The target is the thiamine biosynthesis protein ThiS: MKLTINGQNMTFSNRIIHVDQLLKELDLKVKTVVVELNRHILTREDHDEAVLKDGDSLEIVHFVGGG

The starting nanobody, numbered sequentially along its chain: QVQLQESGGGLVQAGGSLRLSCAASGTSISSYSTGWYRQAPGKEREFVATIFSSGGTYYADSVKGRFTISRDNAKNTVYLQMNSLKPEDTAVYYCAVVIFGGGFHYYWGQGTQVTVSS

This is the structural model for those sequences.
């Protein structure tokens, strides 16, 4: 499955179905980030229900910036 | 290389307003999410607001309704309009651009001090 994440094209296993699974693959905790999927800003409750499709675009921003 | 420079900080009385600017070079802010963070003495840096590349915005609960993030792509600049300022808003304010490349990379400005007196 091909996704665009913060402007970069990435390939992931087709076993990843929901946004929360993608976040785990990226070593991210759901409570530490805000996610925009295809121009829609997700609530925390949406992460385990939002379905990823080939060609989807995501923007991920941390609540606490690195360093 | 990506460089960010904040400006517009200063001393203001409670209830007042300030507008922060974050001028970027070495990248186009229209391509990435840009946000504001703040750090008060003795506290961890905390999220304030972000503007996504799409133009969508997201705010911390503590600033909703008082702060507005915006962007001028022609000037490659992101703004934070801060209204109804409170002493608890006192902090160094940083802008950051997040770029994904082998991981999430945050490029930070040097910060601008905002001090709100009671």
């Amino acid at each position: 499955m091909k996704l665009t994440i913060n402007g970069q094209n990435m390939t992931f296993s087709n076993r990843i179905i929901h946004v929360d699974q993608l976040l785990k693959e990226l070593d991210l905790k759901v409570k530490t980030v805000v996610v925009e999927l295809n121009r829609h800003i997700l609530t925390r409750e949406d992460h385990d229900e939002a379905v990823l499709k080939d060609g989807d675009s995501l923007e991920i921003v941390h609540f606490v910036g690195g360093g | 290389q990506v460089q960010l420079q904040e400006s517009g900080g200063g001393l203001v009385q409670a209830g007042g307003s300030l507008r922060l600017s974050c001028a970027a070079s070495g990248t186009s802010i229209s391509s990435y999410s840009t946000g504001w963070y703040r750090q008060a003495p003795g506290k961890e840096r905390e999220f304030v607001a972000t503007i996504f590349s799409s133009g969508g915005t997201y705010y911390a609960d503590s600033v909703k309704g008082r702060f507005t993030i915006s962007r001028d792509n022609a000037k490659n600049t992101v703004y934070l309009q801060m209204n109804s300022l409170k002493p608890e808003d006192t902090a160094v304010y940083y802008c950051a651009v997040v770029i994904f490349g082998g991981g999430f990379h945050y490029y930070w400005g040097q910060g601008t001090q905002v001090t709100v007196s009671s």

Every structure and binding effect described here comes from computation rather than experiment.

What does G56N, in the nanobody's CDR2, do? The calculation is indifferent to it, and the starting sequence remains the working design. Glycine only grazes the target's E36 and I41, whereas asparagine hydrogen-bonds to E36 and the backbone of R39 and rests against I41. Meanwhile the binder's F104 loses contact with the target's H62, which may offset the gain.

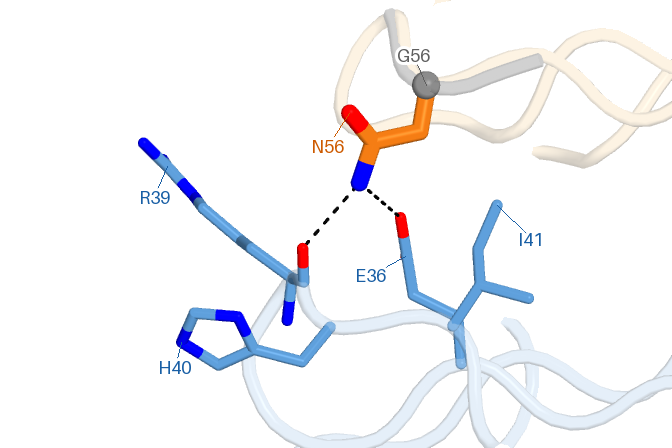
G56N near target residues E36, R39 and I41, with the old side chain in gray, the new one in orange and target residues in blue. These views use one predicted model apiece and draw its polar contacts as dashes; the text follows the consensus of the predictions, so the two can differ.

How do F104D and Y106F fare together in CDR3? The pair is strongly disfavored by the calculation. In the working design, F104 lies against the target's I5, N6, L28, I60 and H62, a largely hydrophobic patch, while Y106 hydrogen-bonds to the side chain and backbone of H62. The changes put a charge at that patch and remove the tyrosine hydroxyl. Either could hurt, but no reliable bound structure emerges to show which.

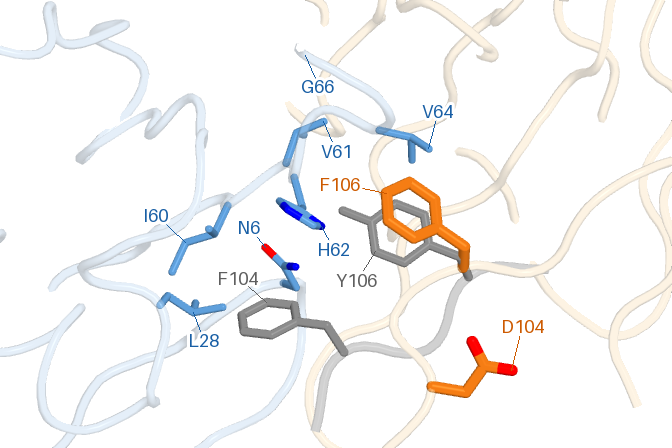
F104D and Y106F, with target residues including L28, I60 and H62.

What about Y32S and S33A in CDR1? These are favored, and both enter the working design. Y32 only brushes the target's N6 and E59, and serine keeps just the light contact with E59. At position 33, serine's hydrogen bond to E59 gives way to one from the alanine backbone. Smaller side chains may let the loop settle against the glutamate, though neither change can take the credit alone.

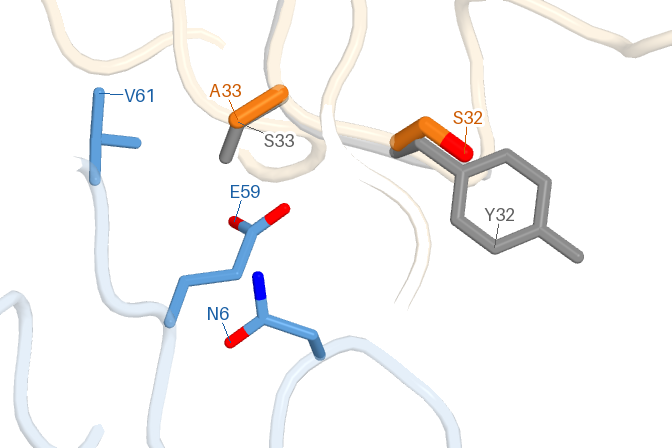
Y32S and S33A beside the target's N6, E59 and V61.

Can isoleucine stand in for phenylalanine in CDR2, as F52I? The calculation comes down heavily against it, and F52 stays. The ring spreads across the target's V34, E36, I41, E59 and V61, and with isoleucine the complex cannot be placed with confidence. Being hydrophobic is apparently not enough here, perhaps because a short, branched side chain cannot cover the same surface.

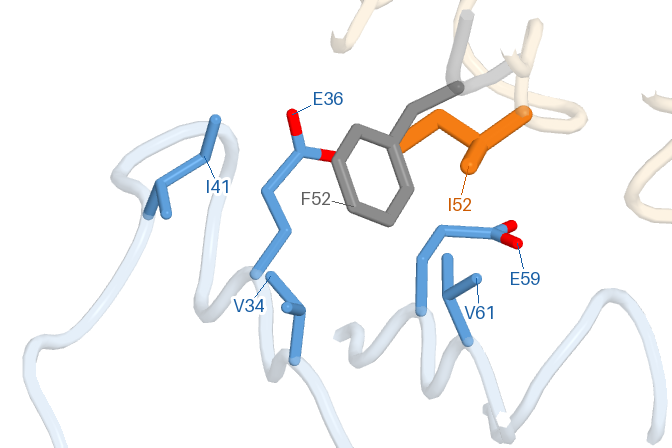
F52I among the target's V34, E36, I41, E59 and V61.

The next round pairs Y58H in CDR2 with F100I in CDR3, so how does that go? It is strongly disfavored and is dropped. Y58 lies against the target's V34, I41 and F63, but the smaller, more polar histidine keeps only V34. Isoleucine at 100 trades the target's M10 for I5 and adds a backbone hydrogen bond to Q8. The binder's A33 also loses its bond to E59, so the disturbance extends beyond the changed positions.

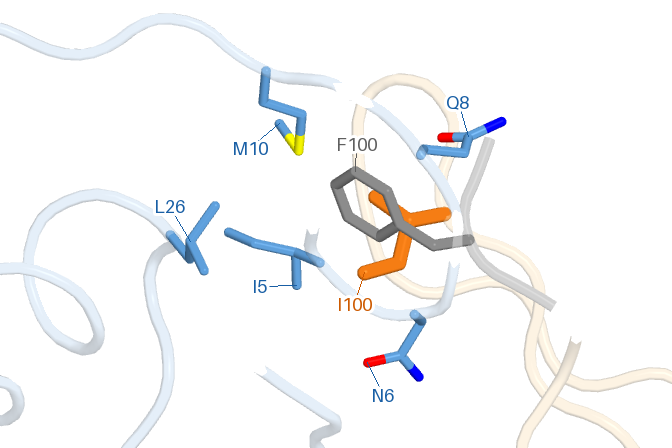
F100I near the target's I5, N6, Q8 and M10.

Does S32R make a difference? The calculation neither favors nor disfavors it, so serine stays. Arginine merely skims the target's N6 and E59, forming no salt bridge with the glutamate. Position 32 seems too peripheral for the added charge to matter.

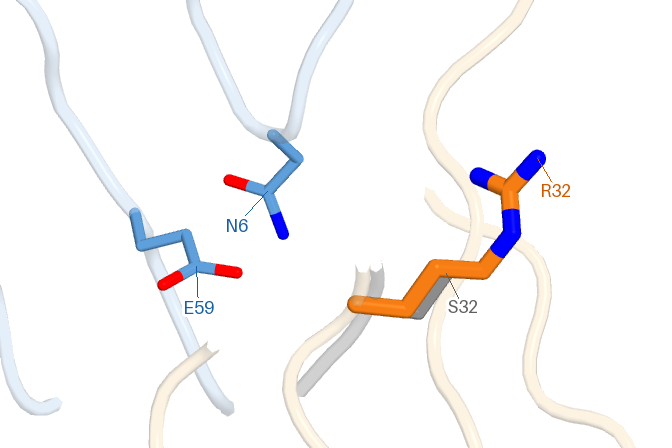
S32R alongside the target's N6 and E59.

What happens with F100V and F104E? The combination is disfavored by a wide margin and is set aside. Valine retains only a faint touch on the target's Q8, where phenylalanine covers N6, Q8 and M10. Glutamate at 104 hardly reaches the target's L28 and H62, and the binder's A33 and S54 lose backbone hydrogen bonds. Short reach at 100 and charge at 104 are both plausible causes.

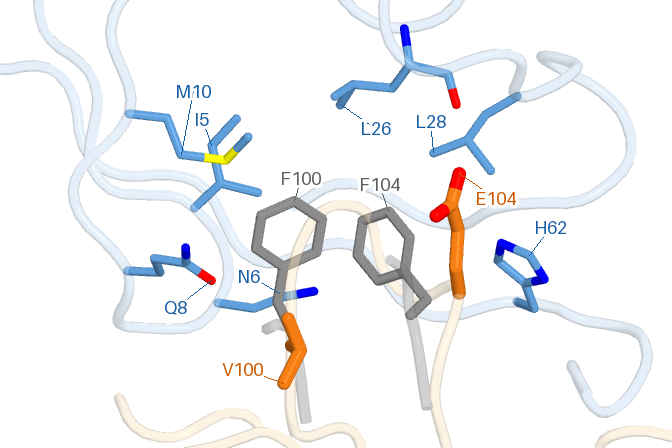
F100V and F104E, with target residues including N6, Q8, M10, L28 and H62.

And S28T together with F100Y? The calculation rates this about level, leaving the working design unchanged. Neither serine nor threonine at the binder's position 28 makes lasting contact with ThiS. Tyrosine at 100 keeps the target's Q8 and M10 but lets go of N6, and its hydroxyl gains no hydrogen bond. A similarly sized ring appears to be tolerated.

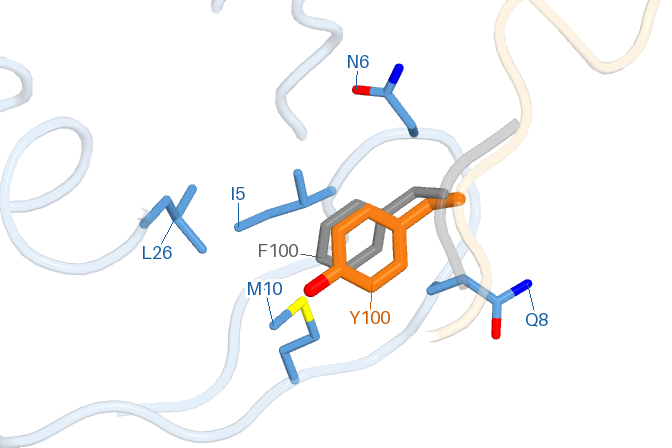
F100Y near the target's N6, Q8 and M10.

How does G56N fare now that the binder carries S32 and A33? This time it is favored, and it joins the working design. Asparagine again replaces glycine's glancing contacts by hydrogen-bonding to the target's E36 and R39 backbone and leaning on I41. Its amide can both donate and accept hydrogen bonds, which suits this polar spot. No contact is lost elsewhere this time, which may explain the different outcome.

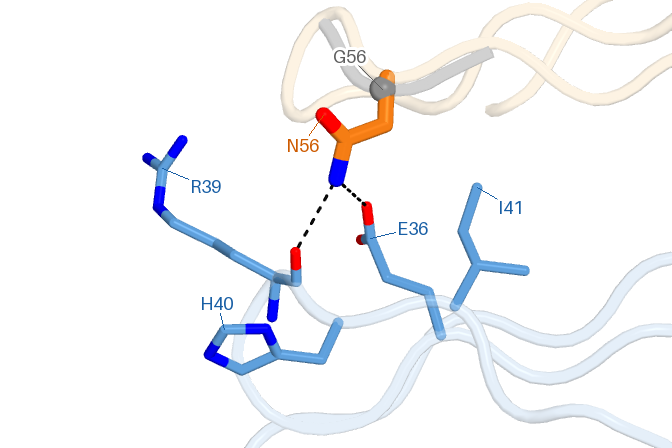
G56N beside the target's E36, R39, H40 and I41.

What comes of combining N56R with Y106L? The calculation strongly disfavors the pair, and neither is kept. Arginine still bonds to the target's R39 backbone, but loses E36 and I41 and brings a positive charge up against another arginine. Leucine cannot reproduce tyrosine's hydrogen bonds to H62 and only skirts the target's tail. Lost polar contacts at either site could be responsible.

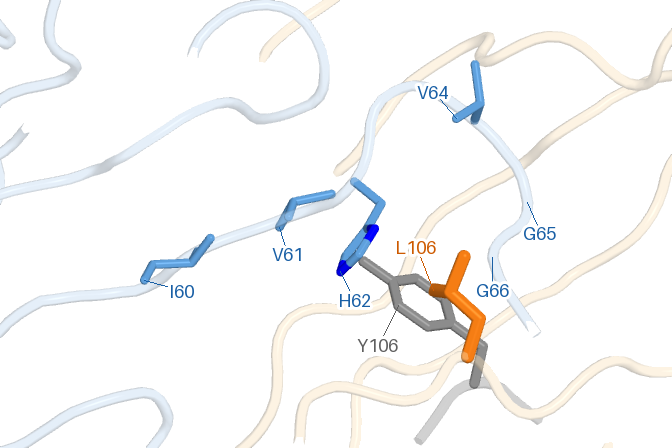
Y106L near the target's H62, V64, G65 and G66.

How about S53L in CDR2 with Y106R? This round is also heavily disfavored, so the working design stands. Leucine keeps the backbone hydrogen bond to the target's E59 but loses the one from serine's hydroxyl. Arginine at 106 bonds to the backbone of the target's V64 and G66 instead of to H62. The binder's framework residue F47 also loses its backbone pairing with the target's F63, suggesting that the new bonds come with a poorer overall fit.

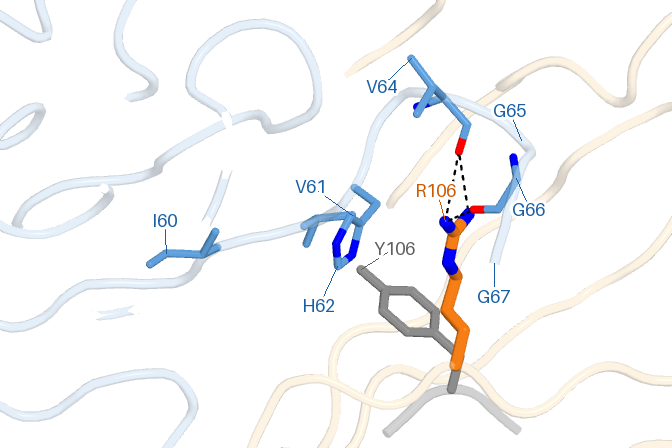
Y106R with target residues including H62, V64 and G66.

Does H105K, in CDR3, matter? It leaves the calculation essentially unmoved and is not adopted. Although both its neighbors engage ThiS, position 105 makes no persistent contact as histidine or lysine, so the new charge probably has little to act on.

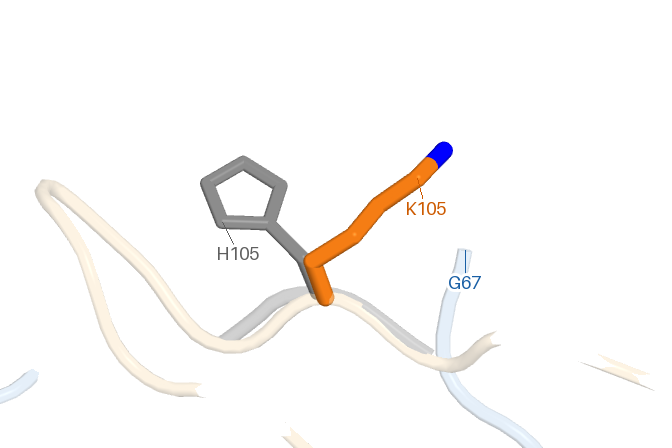
H105K with the target's G67.

What if F104D is paired with T57V in CDR2? The result is disfavored, and both are discarded. Threonine and valine at 57 alike just brush the target's I41. Aspartate at 104, however, loses the ring's contacts with I5, L28, I60 and H62, and the binder's F100 slips off N6 and Q8. That makes F104D the likelier cause, since a small charged group is a poor match for hydrophobic side chains.

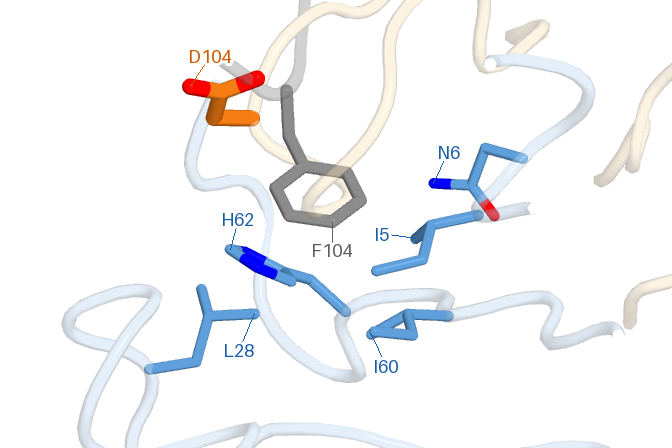
F104D near the target's I5, L28, I60 and H62.

Where do A33G and F52S lead? To a design the calculation strongly disfavors, which goes no further. Glycine loses alanine's backbone bond and close contact with the target's E59. Serine at 52 hydrogen-bonds to E36 but gives up the ring's broad coverage. The nanobody shifts on the target, and its Y37 and F47 lose their bonds to the backbone of H62 and F63. Together with F52I, this suggests that the ring helps hold the binder in place.

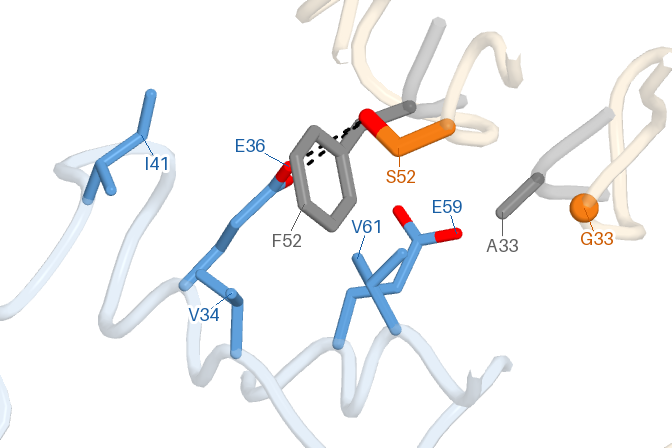
A33G and F52S with the target's V34, E36, I41, E59 and V61.

What is the effect of F100M and G101S in CDR3? The calculation favors them, and the working design takes both. Methionine covers the target's N6, Q8 and M10, as phenylalanine does. Serine adds a light touch on Q8 where glycine has no stable contact, and the binder's F104 picks up N6. A flexible methionine might fit more comfortably, or serine might steady the loop, but these modest contact differences do not settle it.

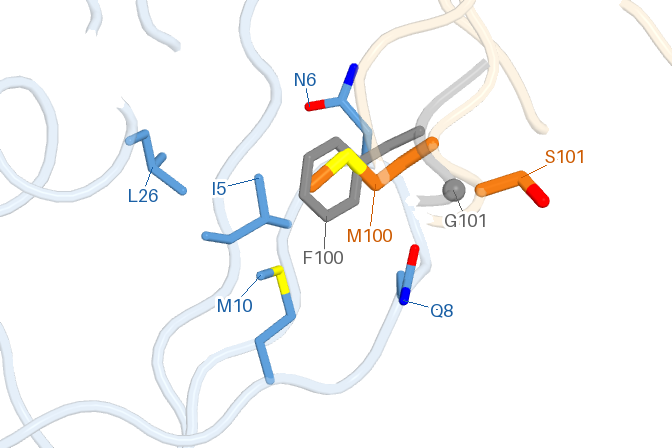
F100M and G101S near the target's N6, Q8 and M10.

How does N56L compare? It is sharply disfavored, so asparagine remains. Leucine is similar in size and sits against the target's E36, R39 and I41, but its side chain cannot hydrogen-bond. Since even glycine is tolerated here, the penalty probably comes partly from covering polar groups without giving them a partner.

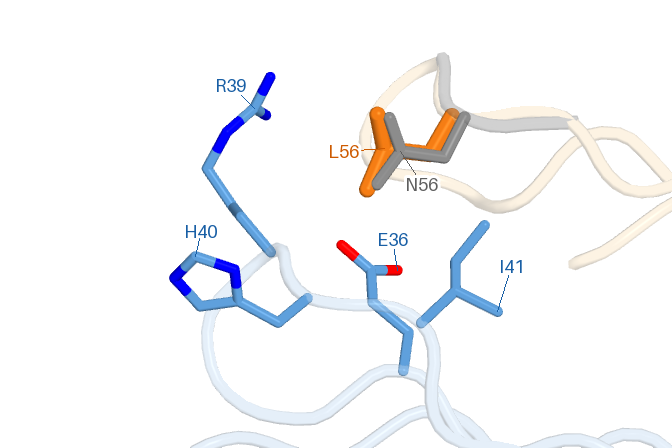
N56L beside the target's E36, R39 and I41.

What does Y58L do on its own? The calculation disfavors it strongly, and tyrosine is retained. Leucine keeps the target's V34 and F63 but misses I41, as histidine does. Elsewhere, the binder's T50, F52 and M100 lose contact with the target's V61, V34 and N6, respectively. Tyrosine's size and flat shape seem to support the surrounding interface.

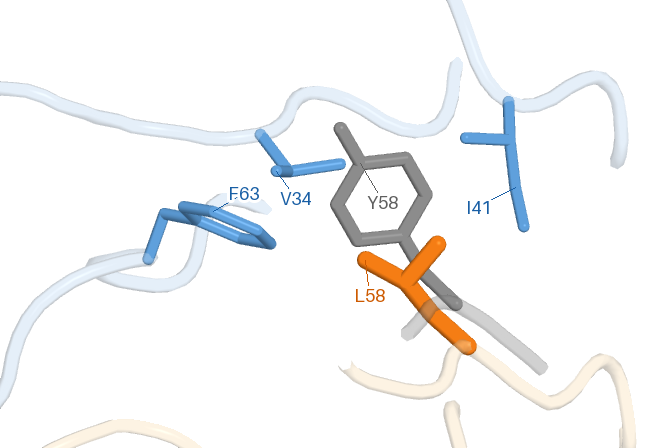
Y58L with the target's V34, I41 and F63.

The best design overall carries Y32S, S33A, G56N, F100M and G101S. It is far more favored by the calculation than the start, and its interface is predicted with confidence: QVQLQESGGGLVQAGGSLRLSCAASGTSISSSATGWYRQAPGKEREFVATIFSSGNTYYADSVKGRFTISRDNAKNTVYLQMNSLKPEDTAVYYCAVVIMSGGFHYYWGQGTQVTVSS

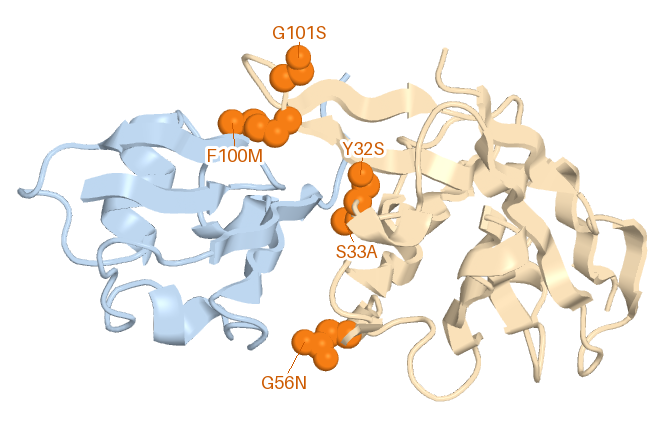
The final complex, with the target in pale blue, the binder in pale orange and side chains that differ from the start as orange spheres.

So what does ThiS want from a binder? The predictions favor broad aromatic side chains over its hydrophobic strand residues, with the binder's F52 and Y58 covering the target's V34, I41, V61 and F63. Around that patch they favor hydrogen-bonding partners: the binder's A33 backbone and S53 for E59, and S54 and N56 for E36. The framework contributes too, with Y37 and F47 bonding to the target's backbone at H62 and F63.

In CDR3, the predictions favor keeping F104 against the target's I5, L28 and I60, keeping Y106 bonded to H62, and placing a long or aromatic side chain at 100, though these positions are only ever changed alongside others. The binder's positions 32 and 105 look tolerant. The clearest things to avoid are smaller aliphatic replacements at 52 or 58 and leucine at 56, with a negative charge at 104 a likely liability as well.